# Mutating a minibinder against thrombopoietin

The target was thrombopoietin from a teleost fish.

Target sequence: MALSRLLLLCMVASEVWNAETRPIDFVCDRESRRDMNTVAEMAAALADCDALKMLPSPIQLPCIKVHKASWERKSAQEKKGDIAATLRALSRSVSVVKTLSQPGCAATLLERLEHTVNNYLHIITHLDIRGSVESPLFSSTAESTHSLSTVLWTFSRLITGKMEWLMADLTHGCP

Starting binder sequence: LRMKIALLPFFKQFSRNMKAHLEEQAPYKHISREASERHDLLDAIYELHEKELPIFDREVQREIARALN

All structures and binding effects described here came from computation rather than measurement.

## Arginine 38 to histidine

The first variant changed arginine 38 to histidine in the binder's second helix. In the starting design, which served as the first template, Arg38 lay against the target's Ala19 and hydrogen-bonded to that residue's backbone and to Thr21.

Carrying this mutation, the binder was predicted to interact far more weakly than the template, which stayed in place. No reliable bound arrangement emerged. Histidine is shorter than arginine and usually uncharged, so it probably could not supply the same hydrogen bonds.

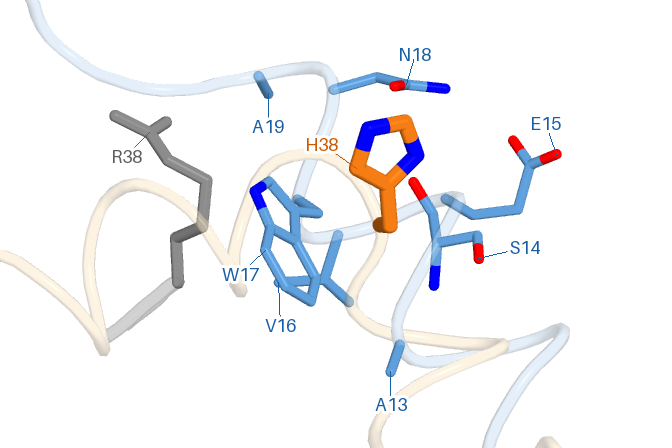
Arginine 38 to histidine, laid onto the template's pose near the target's Val16, Trp17 and Ala19, with the old side chain gray, the new one orange and target residues blue. Dashes in these pictures mark polar contacts in a single prediction; the text counts only contacts that most of the models share.

## Proline 27 to leucine

Pro27, in the binder's first helix, rested against the target's Asn119 and His122. This variant changed proline 27 to leucine.

It fell far short of the template in predicted binding and was dropped. The complex could not be modelled with confidence, leaving no new contacts to inspect. Proline's compact ring restricts the backbone, and a larger, more flexible leucine may have disturbed the local shape.

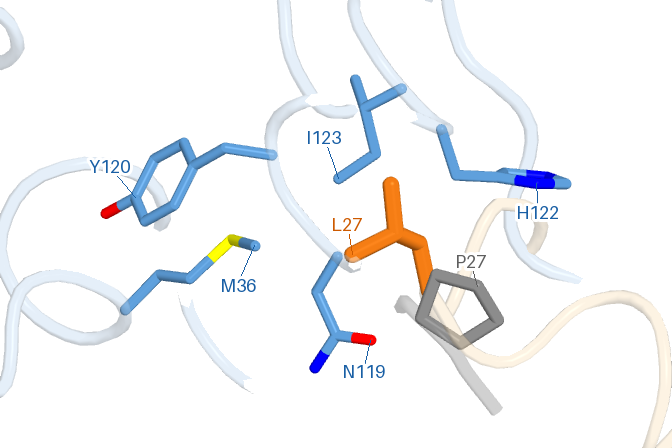
Proline 27 to leucine, laid onto the template's pose beside the target's Asn119, His122 and Ile123.

## Isoleucine 31 to methionine

The mutation of isoleucine 31 to methionine fell in the loop between the binder's helices. Ile31 touched the target's Thr21, Asp25, Phe26, Ser32 and Met36, and its backbone hydrogen-bonded to Ser32.

With methionine in place, predicted binding went up, and this variant became the template. Met31 kept the hydrogen bond and the same neighbors except Met36, so added contacts did not explain the gain. Its flexible, unbranched chain may have settled more comfortably against Phe26 and Ser32.

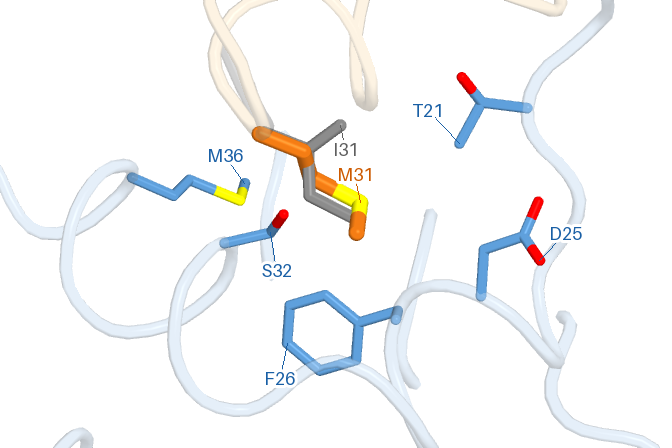
Isoleucine 31 to methionine among the target's Thr21, Asp25, Phe26, Ser32 and Met36.

## Glutamate 24 to aspartate

Glu24, in the binder's first helix, sat close to the like charge of the target's Glu20. Changing glutamate 24 to aspartate kept the acid but shortened it by a methylene.

In a word, the prediction was better, and Asp24 joined Met31 in the template. The new side chain hydrogen-bonded to the target's His122. The shorter reach probably put the carboxylate where the histidine could use it.

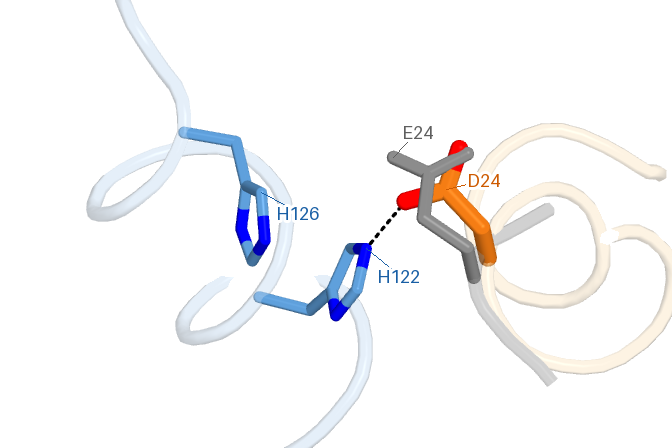
Glutamate 24 to aspartate near the target's His122 and His126.

## Methionine 31 to tryptophan

In the updated template, the binder's Met31 nestled against the target's Phe26 and Ser32, with a backbone hydrogen bond to the serine. This variant changed methionine 31 to tryptophan.

The resulting interaction was computed to be much weaker than the template's, so methionine stayed. Trp31 spread across the target's Thr21, Asp25, Phe26, Asp29, Ser32 and Arg33, but the backbone hydrogen bond disappeared. The binder's Asp24 also lost its bond to His122, and Pro27 lost a contact it had been making with Ile123. The bulky indole seemed to have shifted this end of the binder.

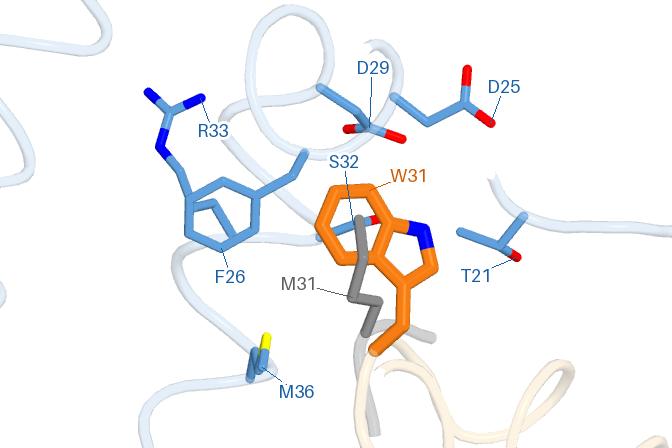
Methionine 31 to tryptophan beside the target's Asp25, Phe26, Asp29, Ser32 and Arg33.

## Glutamate 59 to tyrosine

Farther along the binder's second helix, Glu59 only grazed the target's Met1 and Ala2. The mutation here was glutamate 59 to tyrosine.

This binder roughly matched the template in predicted binding and was not carried forward. Tyr59 found no lasting contact with the target. The position apparently lay too far toward the edge of the interface for either a charge or a ring to matter.

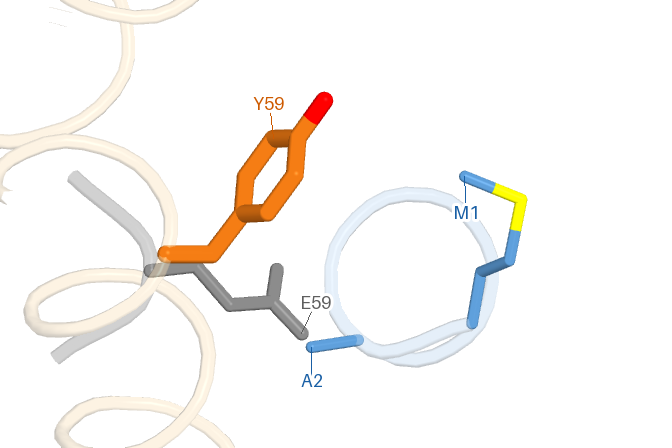
Glutamate 59 to tyrosine near the target's Met1 and Ala2.

## Arginine 38 to leucine

The binder's Arg38 still hydrogen-bonded to the target's Thr21 and Ala19 backbone while lying against that alanine. Changing arginine 38 to leucine put a purely nonpolar side chain there.

Once leucine was introduced, predicted binding dropped sharply, and the template kept its arginine. As with histidine, no dependable pose was found. Leucine's side chain cannot donate hydrogen bonds, and hydrophobic bulk was apparently no substitute.

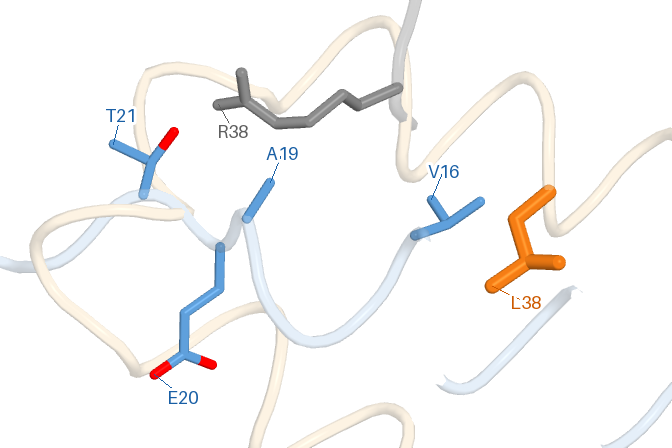
Arginine 38 to leucine, laid onto the template's pose near the target's Val16, Ala19, Glu20 and Thr21.

## Arginine 38 to asparagine

Changing the binder's arginine 38 to asparagine placed a small polar amide where the guanidinium had engaged the target's Ala19 and Thr21.

The computed verdict was much worse, and the template was unchanged. Again the binder had no convincing placement. Asparagine can donate hydrogen bonds, so polarity alone seemed insufficient. Together, the substitutions suggested a need for arginine's length, its charged hydrogen-bonding head, or both.

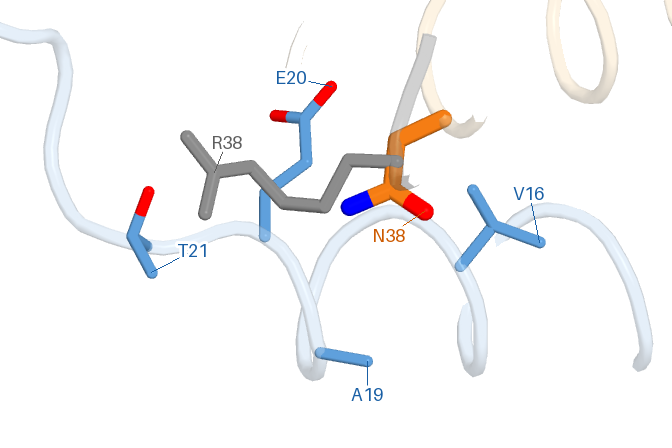
Arginine 38 to asparagine near the target's Val16, Ala19, Glu20 and Thr21.

## Tyrosine 28 to methionine

Tyr28, in the binder's first helix, lay against the target's Thr21, Arg22, Pro23 and Ile123. This variant changed tyrosine 28 to methionine.

With that mutation, the modelled interaction was far weaker than the template's, and tyrosine was retained. Met28 touched the same residues, and the binder's Met31 picked up Thr21 and Ile123. However, Asp24 lost its hydrogen bond to the target's His122, and Pro27 came away from Ile123. A slim chain may not have supported the surrounding contacts as tyrosine did.

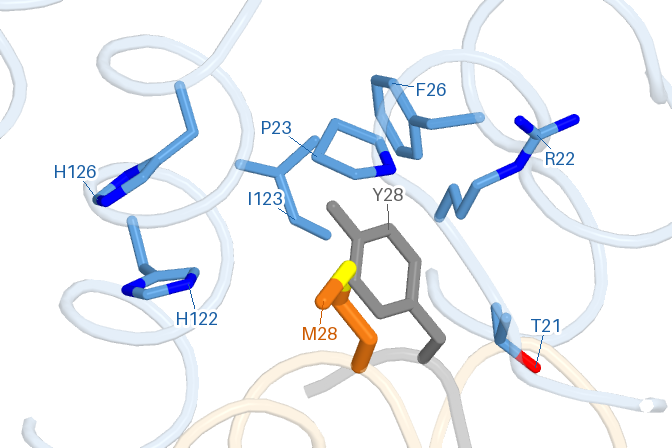
Tyrosine 28 to methionine beside the target's Thr21, Arg22, Pro23 and Ile123.

## Leucine 41 to isoleucine

Leu41, in the binder's second helix, leaned on the target's Val16. Changing leucine 41 to isoleucine moved the side chain's branch closer to the backbone.

The variant was about level with the template in predicted binding, and leucine remained. Ile41 only brushed Val16, which suggested that close packing at this position contributed little.

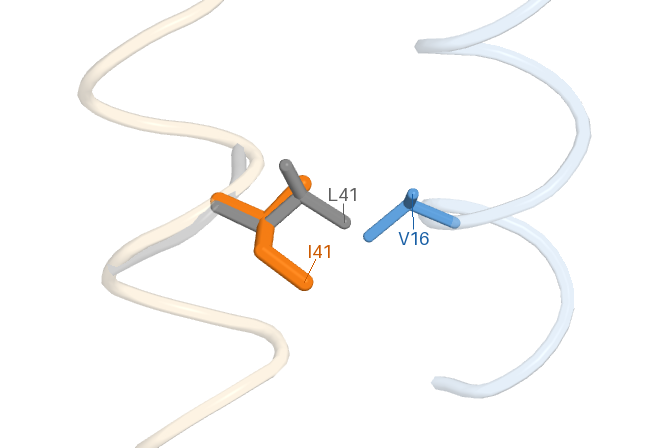
Leucine 41 to isoleucine next to the target's Val16.

## Tyrosine 28 to phenylalanine

The mutation of tyrosine 28 to phenylalanine removed only the hydroxyl from the binder ring that lay against the target's Thr21, Arg22, Pro23 and Ile123.

Without the hydroxyl, predicted binding went down steeply, so the template stood. Phe28 kept all those neighbors, while the binder's Asn17 lost touch with the target's Trp17. The local contacts did not explain so large a loss. Since methionine had also fared badly, the hydroxyl may have mattered, although no hydrogen bond from it to the target was seen.

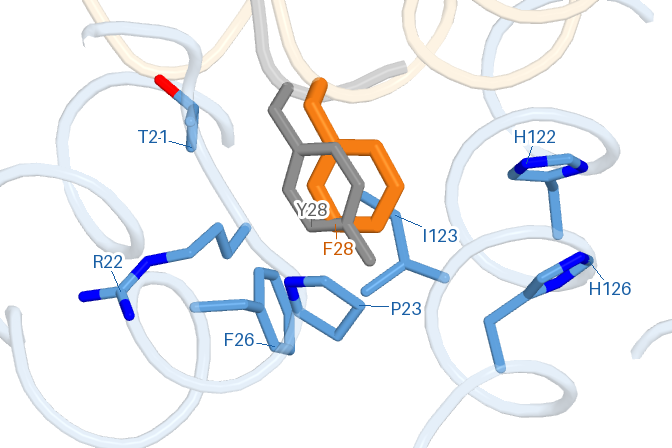
Tyrosine 28 to phenylalanine beside the target's Thr21, Arg22, Pro23 and Ile123.

## Phenylalanine 14 to tyrosine

Phe14, in the binder's first helix, covered the target's Cys10 and Ala13. Changing phenylalanine 14 to tyrosine added a hydroxyl to that ring.

The predicted effect was best summed up as neutral, and the mutation was not adopted. Tyr14 kept the packing, reached the target's Trp17, and hydrogen-bonded to Ser14 and the Cys10 backbone. Those bonds may only have repaid the cost of taking the hydroxyl out of water.

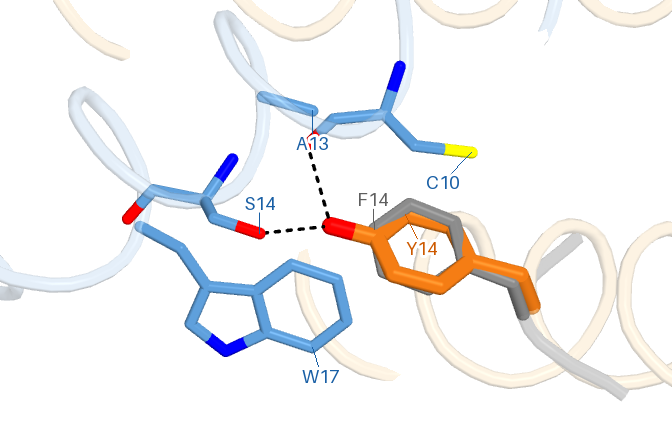
Phenylalanine 14 to tyrosine against the target's Cys10, Ala13, Ser14 and Trp17.

## Leucine 41 to asparagine

This variant changed the binder's leucine 41 to asparagine, replacing the nonpolar group that touched the target's Val16 with a polar one.

Carrying asparagine, the binder was expected to interact about as well as the template, which was kept. Asn41 made no persistent target contact. Taken with the isoleucine result, this implied that position 41's contact with Val16 was dispensable.

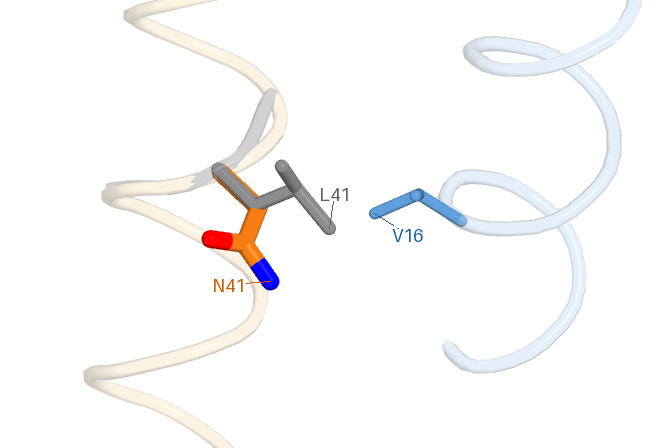
Leucine 41 to asparagine next to the target's Val16.

## Methionine 31 to isoleucine

Changing methionine 31 to isoleucine restored the binder's original loop residue, now alongside Asp24. Met31 had been touching the target's Phe26 and Ser32 and making the backbone hydrogen bond to Ser32.

This binder trailed the template by a wide margin in predicted binding, so Met31 stayed. Ile31 preserved those interactions and also reached the target's Thr21 and Asp25, leaving the loss unexplained by contacts. The result agreed with the earlier preference for methionine, perhaps because a beta-branched residue fitted this loop less easily.

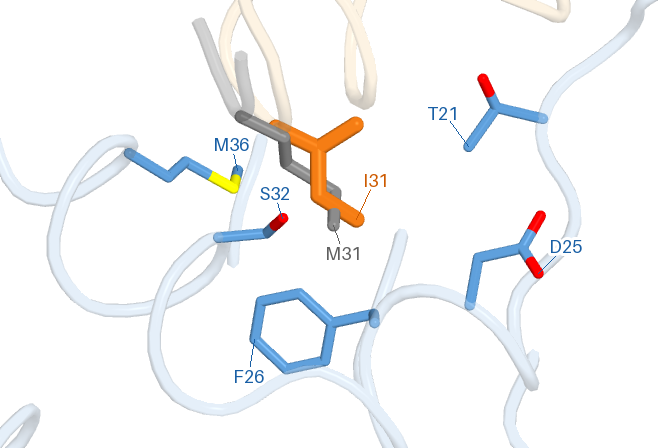
Methionine 31 to isoleucine among the target's Thr21, Asp25, Phe26, Ser32 and Met36.

## Leucine 42 to phenylalanine

Leu42, in the binder's second helix, touched only the target's Ala13. The mutation here was leucine 42 to phenylalanine.

With the ring installed, predicted binding rose, and the variant became the template. Phe42 held on to Ala13 and extended to the target's Val16 and Trp17, while the binder's Met18 gave up its contact with Trp17. The larger side chain probably covered this hydrophobic face more completely, with the small alanine leaving room for it.

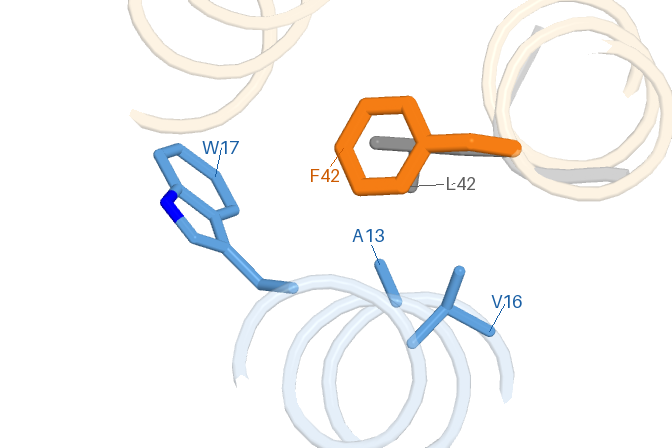
Leucine 42 to phenylalanine against the target's Ala13, Val16 and Trp17.

## The resulting design

The best design combined glutamate 24 to aspartate, isoleucine 31 to methionine and leucine 42 to phenylalanine. Its interface was modelled with confidence, and its predicted binding was far better than the starting design's.

Final binder sequence: LRMKIALLPFFKQFSRNMKAHLEDQAPYKHMSREASERHDLFDAIYELHEKELPIFDREVQREIARALN

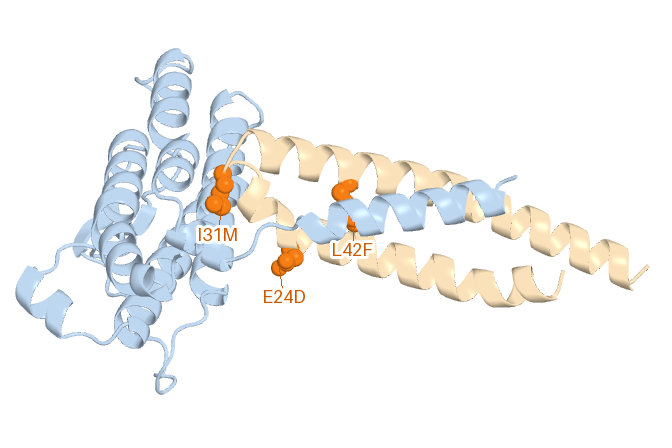
The whole final complex, with the target pale blue, the binder pale orange and the side chains that differ from the start as orange spheres.

## What this target wanted from a binder

The predictions favored nonpolar cover along the target's N-terminal helix, from Leu3 to Trp17. The binder's Phe11, Phe14, Phe42, Ile45, Leu48 and Phe56 provided much of it, with a salt bridge from Glu52 to the target's Arg5 alongside. Of these, only positions 14 and 42 were varied: 14 accepted phenylalanine or tyrosine, and 42 preferred phenylalanine to leucine.

The demanding positions clustered around the binder's loop and the second helix just beyond it. The models favored Arg38 for hydrogen bonds to the target's Ala19 and Thr21, compact Pro27 against Asn119 and His122, Tyr28 with its hydroxyl beside Pro23, and flexible Met31 against Phe26 and Ser32. Aspartate was preferred at 24, where it bonded to the target's His122, although it still lay near the like-charged Glu20 in the final model.

The predictions argued against shorter replacements for Arg38, leucine at 27, methionine or phenylalanine at 28, and bulky or beta-branched residues at 31. Positions 41 and 59 were indifferent to the changes tried. Extra contacts alone were a poor guide, since Trp31 and Tyr14 both touched more of the target without improving predicted binding.